# Side-chain swaps in a minibinder against a histidine kinase

The surface that the binder covers is largely helical, with a hydrophobic patch next to a run of acidic side chains. It belongs to a histidine kinase from an unclassified Candidatus Margulisiibacteriota bacterium, and the sequence may represent one domain of that protein. All structures and binding effects here are computed by a model, not measured.

Target sequence: MDNSNSQIALHMPKGEKFLTVARLAASGIASKMNFPQDEIEDIKMALTEACNNTLPSFNECKNNICINFLMQSDKLEITIEDKSQILEKEDYEKKNALGISFIKSLMDEMEYITDKKLGTTIKMSKYKDG

Starting binder, 82 residues: DDDDDDAERDRREIRRIRRKIRRLEIFLEIVALMIKQARREGSPEEREARLKRYFYYYRILKRMLRRAKRRLRRVLRRLRRR

Here is the predicted structure of the unmutated complex.
């Protein structure tokens, strides 16, 4: 159906080699949605930044993350869920402020939600030029 | 008619691009200030790591700004032809 929303989810370990898989998925999905190549690169850079510099302990490879790609008619929405426990919410947000600002420069929308016990959720969207 | 719809689409795109350019210019100034501060603080290893990250951001943001400006010019020319 041309107007139906489609969803693809990746459940993967943390780590750079698995992030490469996520970037390839993002590239394929964004290409299927007819995003221009320069916007596909923006999406891939935002995904890399979110995982490497915004999620806590990404390089320690302790827990899995879930990356969800929601393909909508007017935008691609990417949600990253990391259930790793956060020890200090305020320090984490200040520590990641620059990376969050960088992601906001690459994407059209971004939400960043942290909970000490439930972990971190990053939601970001890129609209298709209309 | 179709030409009016296309022109309004172009005007919306122009507004979106101008907002993006303003955000990029502000963030570039912030990153430039952080680069100046990073050169003066911390151990040599800490300075090198911070500077590498900040220069990466600066390079990418400058590229995005140039791209946004080129696209703005293109859409403005298209709108004038209508």
């Amino acid at each position: 159906m041309d107007n139906s929303n489609s969803q693809i989810a990746l459940h993967m370990p943390k780590g750079e080699k698995f992030l490469t898989v996520a970037r390839l998925a993002a590239s394929g999905i964004a290409s299927k949605m007819n995003f221009p190549q320069d916007e596909i690169e923006d999406i891939k850079m935002a995904l890399t930044e979110a995982c490497n510099n915004t999620l806590p302990s990404f390089n320690e490879c302790k827990n899995n993350i879930c990356i969800n790609f929601l393909m909508q008619s007017d935008k691609l929405e990417i949600t990253i869920e990391d259930k790793s426990q956060i020890l200090e919410k305020e320090d984490y947000e200040k520590k990641n402020a620059l990376g969050i600002s960088f992601i906001k420069s690459l994407m059209d929308e971004m939400e960043y939600i942290t909970d000490k016990k439930l972990g971190t959720t990053i939601k970001m969207s890129k609209y298709k030029d209309g | 008619d179709d030409d009016d719809d296309d022109a309004e689409r172009d005007r919306r795109e122009i507004r979106r691009i101008r907002r993006k350019i303003r955000r990029l210019e502000i963030f570039l100034e912030i990153v430039a200030l952080m680069i100046k501060q990073a050169r003066r603080e911390g151990s040599p290893e800490e300075r090198e790591a911070r500077l590498k990250r900040y220069f990466y951001y600066y390079r990418i943001l400058k590229r995005m700004l140039r791209r946004a400006k080129r696209r703005l010019r293109r859409v403005l020319r298209r709108l004038r032809r209508r």

The binder presents two helices. In the first, F27 and M34 lie against target L98, with F27 also reaching target S101 and F102. The second runs past target F102 and M45, and its arginines pair with target acids including D38, D42 and E49. Each design is made from the best design so far and compared with it. Swapped positions always belong to the binder.

## Design 1: R to T at position 53

Binder R53 forms a salt bridge with target E49 and rests against target N53. Replacing it with threonine is predicted to be damaging. T53 only grazes target L98, and the binder shifts, separating its Y56 from target F102 and its I60 from target M45. Threonine is short and uncharged, so the likely cause is the missing link to E49.

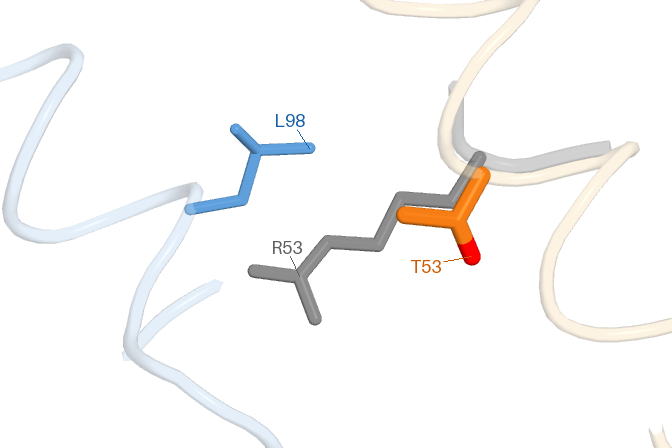
R to T at position 53 near target L98, with the old binder laid onto the new pose, the old side chain gray, the new one orange and target residues blue. In every panel, a dashed line is a polar contact in that particular model; the text goes by what most predictions agree on, which may be fewer bonds.

## Design 2: R to F at position 16, I to M at position 60

Binder R16, in the first helix, brushes target D129, while I60, in the second, packs against target M45 and F102. Together the swaps are predicted to be damaging. F16 has no stable partner, and M60 keeps the contacts of isoleucine. A longer, more flexible side chain may suit position 60 less well, but the two effects cannot be separated.

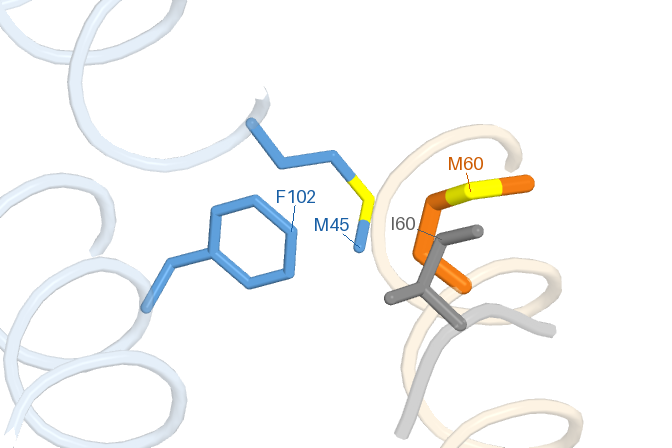
I to M at position 60, with target M45 and F102.

## Design 3: Y to W at position 57

Binder Y57 hydrogen-bonds to target E49 and lies against E49, L98 and F102. Tryptophan here is predicted to be severely damaging. W57 keeps those contacts and adds target G99, but binder Y56 leaves target F102 and binder R67 loses its salt bridge to target D38. The larger ring probably fits at the expense of other parts of the helix.

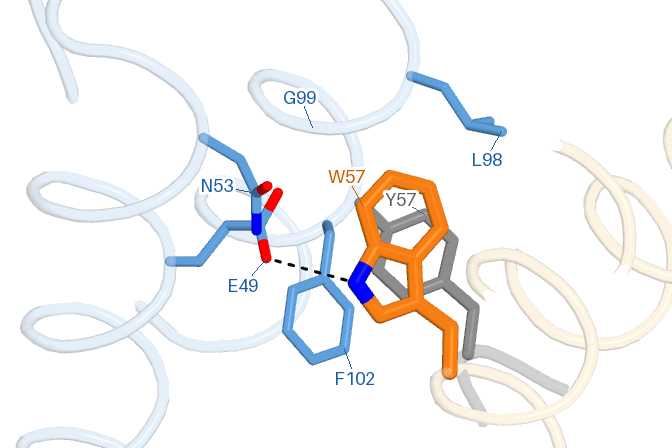
Y to W at position 57, with target E49, N53, L98, G99 and F102.

## Design 4: V to S at position 31, R to Y at position 53

Binder V31, in the first helix, lightly touches target L98, and R53 contacts target E49 and N53. The pair of swaps is predicted to be highly damaging. The model cannot place this binder with confidence, so no new contacts can be described. Losing the charge that faces E49 is a plausible cause, though the polar serine may also contribute.

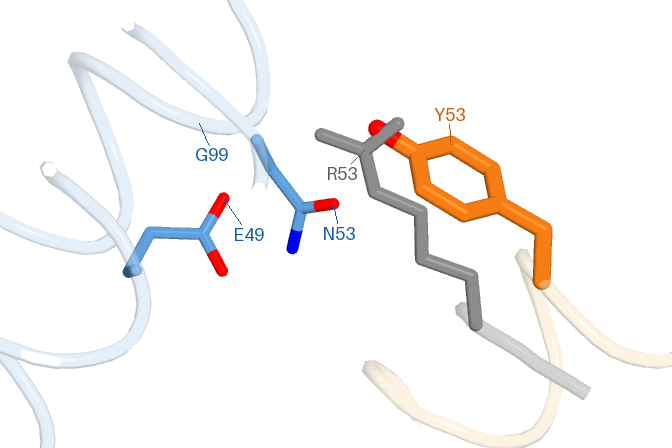
R to Y at position 53, with target E49, N53 and G99.

## Design 5: Y to K at position 56, Y to H at position 57

Both binder tyrosines lie against target F102, and Y57 also engages target E49 and L98. Exchanging them is predicted to be very damaging. K56 makes no lasting contact, while H57 keeps the hydrogen bond to E49 and the contact with F102 but gives up L98. Binder I60 also leaves F102. Thinner cover over the hydrophobic patch probably explains the combined effect.

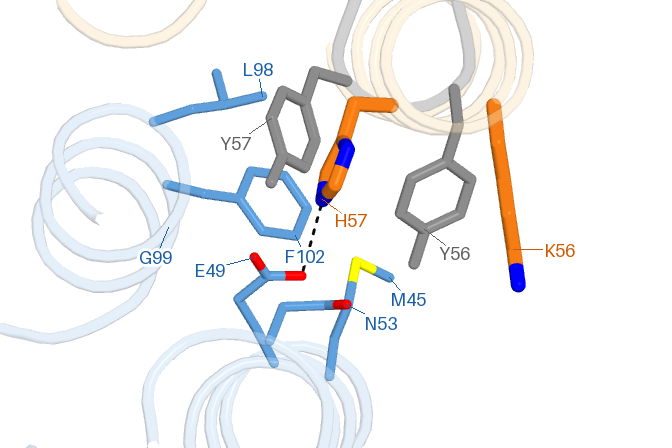
Y to K at position 56 and Y to H at position 57, with target M45, E49, L98 and F102.

## Design 6: M to L at position 64

Binder M64, in the second helix, packs against target L106. Leucine is predicted to be advantageous, and this becomes the best design so far. L64 retains L106 and also meets target S105. Its branched, less flexible side chain probably fits this spot more snugly while keeping it nonpolar.

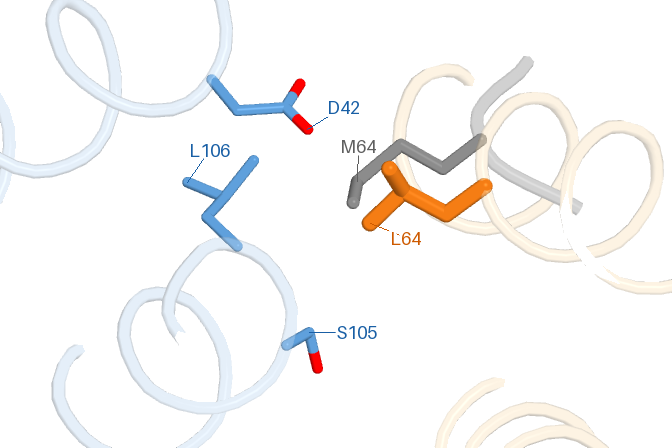
M to L at position 64, with target D42, S105 and L106.

## Design 7: D to L at position 6

Binder D6, early in the first helix, has no stable contact with the target. The swap is predicted to be tolerated, with essentially no change, and is not carried forward. L6 also stays clear of the target, which probably explains why its chemistry matters so little.

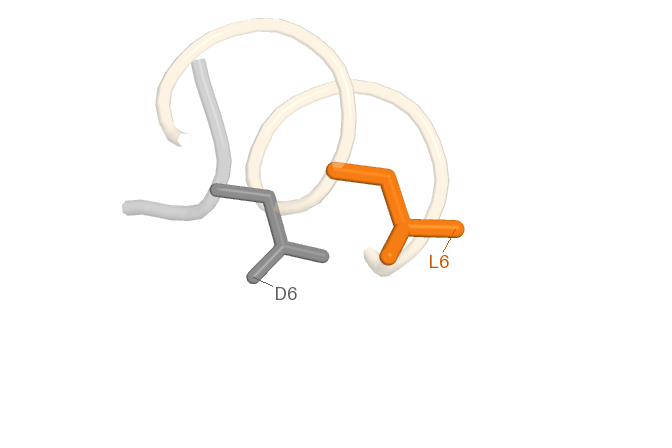
D to L at position 6, with no target residue close enough to show.

## Design 8: R to Q at position 63

Binder R63 makes only glancing contact with target M45. The change to glutamine is predicted to be damaging. Q63 has no steady partner, and the binder moves, taking its R53 away from target E49 and N53 and its Y56 away from target F102. The old contact explains little, although positive charge near an acidic surface may help orient the helix.

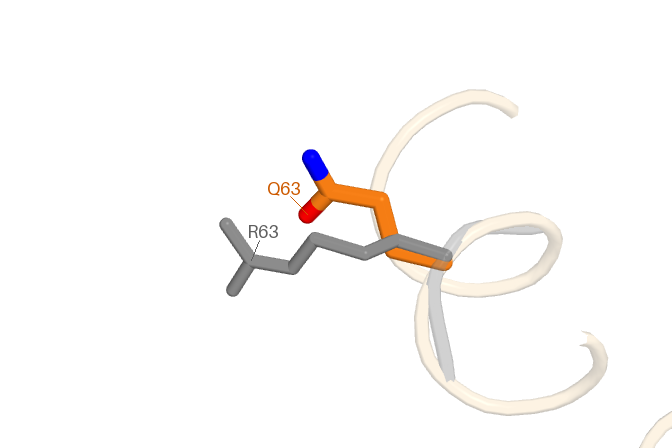
R to Q at position 63, with the old binder laid onto the new pose and no target residue close enough to show.

## Design 9: L to M at position 64, R to K at position 67

Binder L64 sits against target S105 and L106. R67 forms salt bridges with target D38 and D42, close to the like-charged target K126. The combination is predicted to be strongly damaging. In a shifted pose, M64 touches target F102 and L106, and K67 has no stable partner. Returning to methionine undoes an earlier gain, and lysine probably adds to the loss because it lacks the broad guanidinium group that can span neighboring acids.

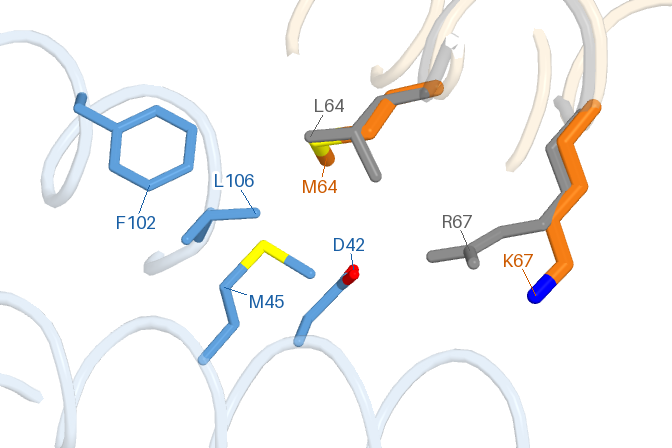
L to M at position 64 and R to K at position 67 near target D42, M45, F102 and L106, with the old binder laid onto the new pose.

## Design 10: R to Y at position 53, L to N at position 64

Binder R53 engages target E49 and N53, and L64 covers target S105 and L106. These swaps are predicted to be severely damaging. Y53 finds no lasting contact, and N64 trades nonpolar packing for a hydrogen bond to the backbone of target S105. That bond seems a poor return for the lost salt bridge and packing, though each swap's share is unknown.

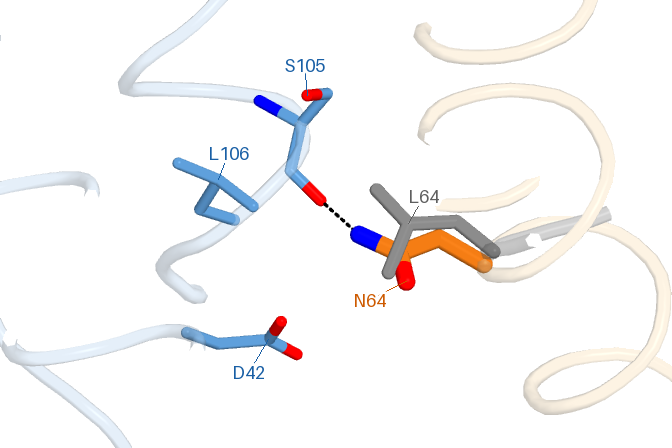
L to N at position 64, with target D42, S105 and L106.

## Design 11: R to W at position 53

Binder R53 pairs with target E49 and leans on target N53. Tryptophan in its place is predicted to be highly damaging. W53 still touches N53 but cannot form the salt bridge, and binder R67 loses its own to target D38. Bulk appears to be no substitute for a long, positive side chain here.

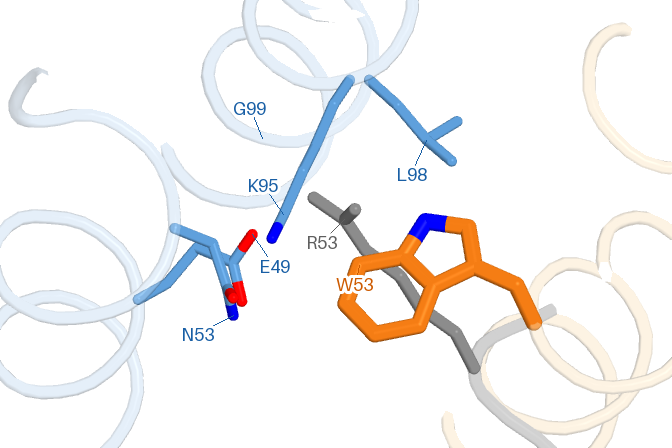
R to W at position 53, with target E49, N53, K95, L98 and G99.

## Design 12: Y to K at position 57, R to L at position 71

Binder Y57 contacts target E49, L98 and F102, while R71 now only skims target D129. The double swap is predicted to be damaging. K57 forms a salt bridge with E49 and still touches L98 and F102, whereas L71 has no steady partner. Binder R53 loses E49, suggesting that lysine competes for that acid, although the swap at position 71 may matter too.

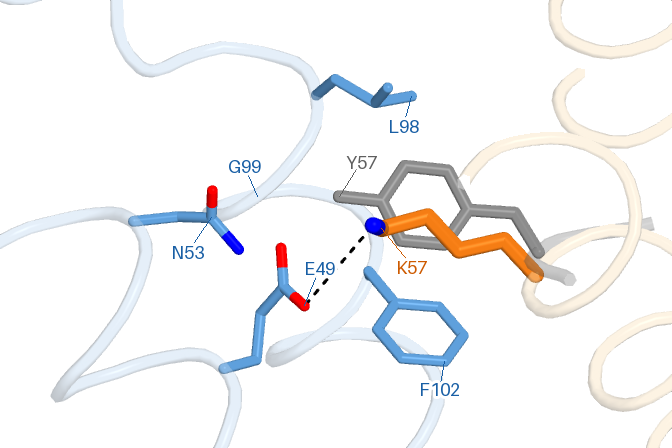
Y to K at position 57, with target E49, N53, L98, G99 and F102.

## Design 13: I to T at position 17, R to Q at position 78

Neither binder I17, in the first helix, nor R78, late in the second, holds a contact with the target. The pair is predicted to be advantageous, and both swaps join L64 in the best design so far. T17 and Q78 make no stable target contacts either, so the interface does not explain the gain, and neither swap can be credited alone.

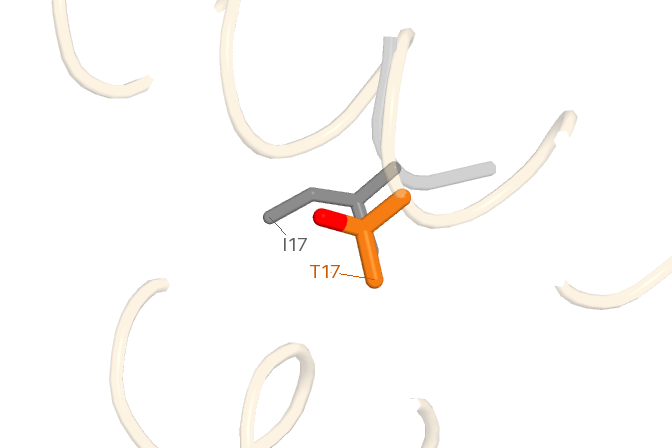
I to T at position 17, with no target residue close enough to show.

## Design 14: R to K at position 71

In the best design so far, binder R71 hydrogen-bonds to the backbone of target G130. Despite conserving the charge, the swap is predicted to be very damaging. K71 instead pairs with target D38, binder L64 moves from target S105 and L106 to M45, and binder Y56 leaves target F102. The new salt bridge may draw the helix away from its better packing.

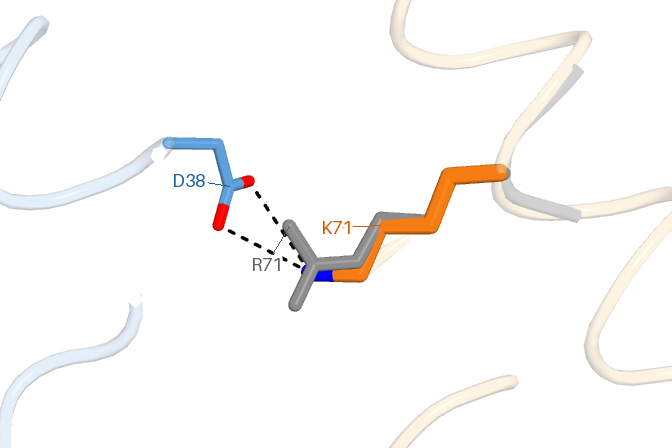
R to K at position 71 near target D38, with the old binder laid onto the new pose.

## Design 15: I to F at position 60

Binder I60 lies against target M45 and F102. Phenylalanine is predicted to be strongly damaging. F60 touches the same residues, but binder R71 loses its hydrogen bond to target G130. The ring is probably too large for the space, even though its hydrophobic character suits these partners.

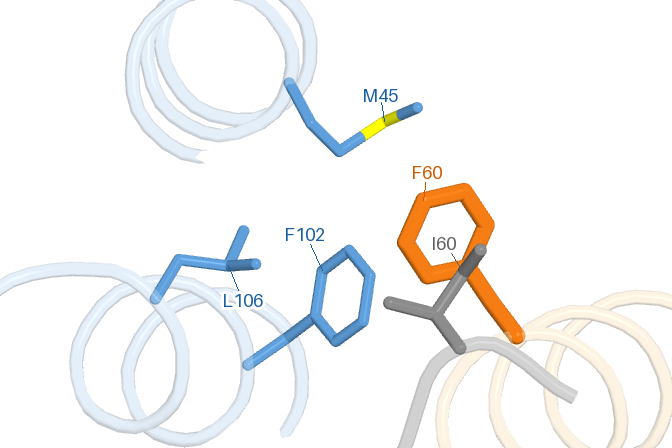
I to F at position 60, with target M45, F102 and L106.

## Design 16: R to L at position 53, Y to T at position 54

Binder R53 contacts target E49 and N53, and its neighbor Y54 rests on target L98. Changing both is predicted to be severely damaging. L53 now packs against L98, which T54 only brushes. The binder shifts, parting its Y56 from target F102 and its I60 from target M45. The lost salt bridge and the lost aromatic ring may both contribute.

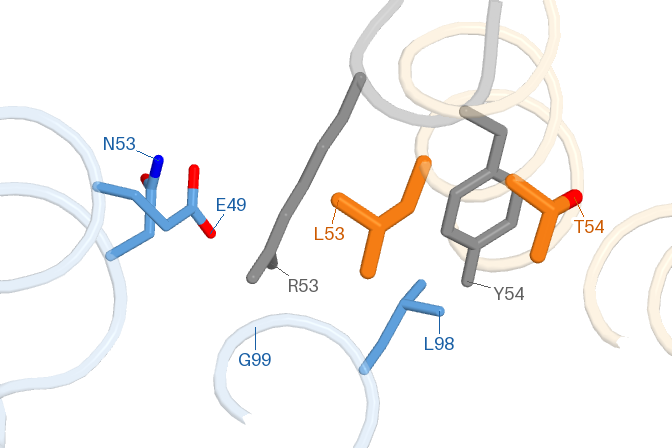
R to L at position 53 and Y to T at position 54, with target E49, N53, L98 and G99.

## Design 17: I to V at position 60

Binder I60 packs against target M45 and F102. The swap is predicted to be advantageous, and valine is carried into the best design so far. V60 keeps both partners with one less carbon. Given the results with methionine and phenylalanine, a compact side chain probably lets the helix settle more comfortably.

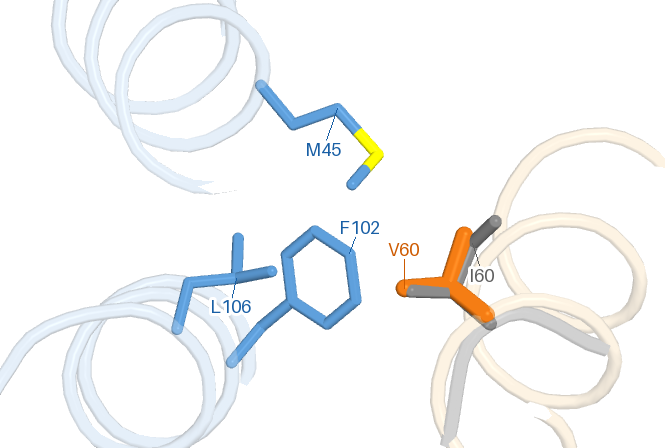
I to V at position 60, with target M45, F102 and L106.

## Design 18: D to I at position 5

Binder D5, near the start of the first helix, has no steady target partner. Isoleucine is predicted to be tolerated, making no real difference, and is not kept. I5 likewise stays off the target, the likely reason for the neutral result. Binder R67 gains a hydrogen bond to the backbone of target D38 without evident benefit.

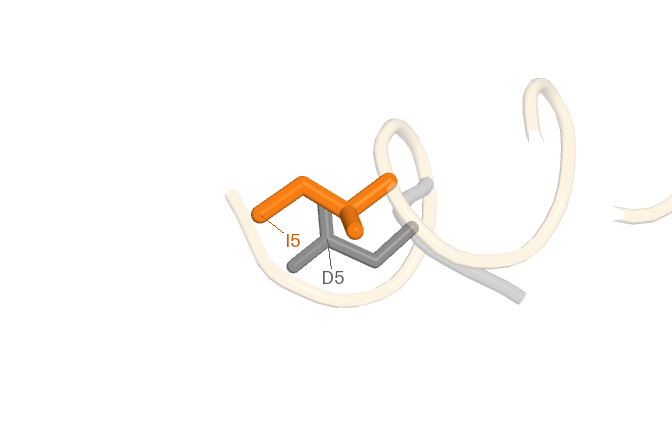
D to I at position 5, with no target residue close enough to show.

## Design 19: D to Q at position 3, F to N at position 55

Neither binder D3 nor F55 makes a lasting contact with the target. These swaps are predicted to be tolerated, leaving the design about level with the best so far, and are not retained. Q3 and N55 also lack target partners. Position 55 probably faces away from the interface, unlike the tyrosines on either side.

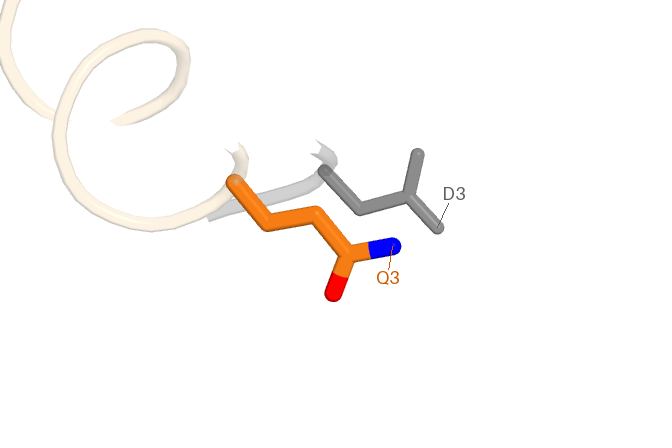
D to Q at position 3, with no target residue close enough to show.

## The resulting binder

Design 17 is the best overall. It carries I to T at position 17, I to V at position 60, M to L at position 64 and R to Q at position 78. It is predicted to bind far better than the starting design, and its interface is modelled with confidence.

Final sequence: DDDDDDAERDRREIRRTRRKIRRLEIFLEIVALMIKQARREGSPEEREARLKRYFYYYRVLKRLLRRAKRRLRRVLRQLRRR

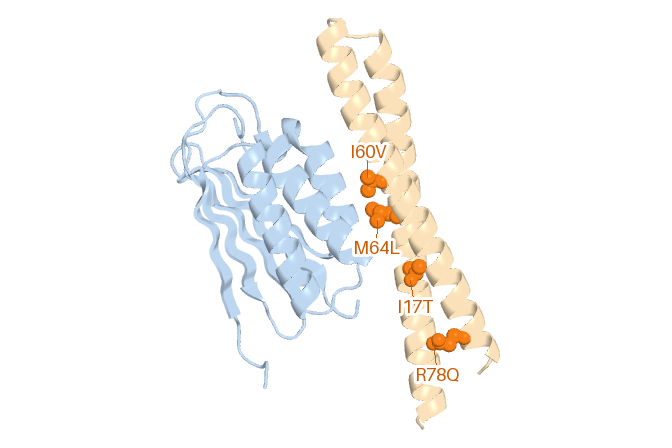
The final complex, with the target pale blue, the binder pale orange and the side chains that differ from the start as orange spheres.

## What this target wants from a binder

The predictions favor close nonpolar packing around target L98 and F102. Binder Y54, Y56 and Y57 supply aromatic rings, supported by F27, M34 and L61, which were never varied. Tyrosine suits position 57, where it combines packing with a hydrogen bond to target E49. Farther along, compact aliphatic side chains are preferred: valine at position 60 against target M45 and F102, and leucine at position 64 against target S105 and L106.

On either side of this patch, the predictions favor arginine, at position 53 for target E49 and at position 67 for target D38 and D42. Binder R63 and R71 also appear worth keeping, although neither holds a steady contact in the final model. The swaps tried at positions 3, 5, 6 and 55 make little difference.

The changes to avoid, on these predictions, are larger rings at positions 57 and 60, uncharged residues at position 53, and lysine as a stand-in for arginine at position 71 and probably 67. A new hydrogen bond or salt bridge is not expected to help if it displaces the packing around it.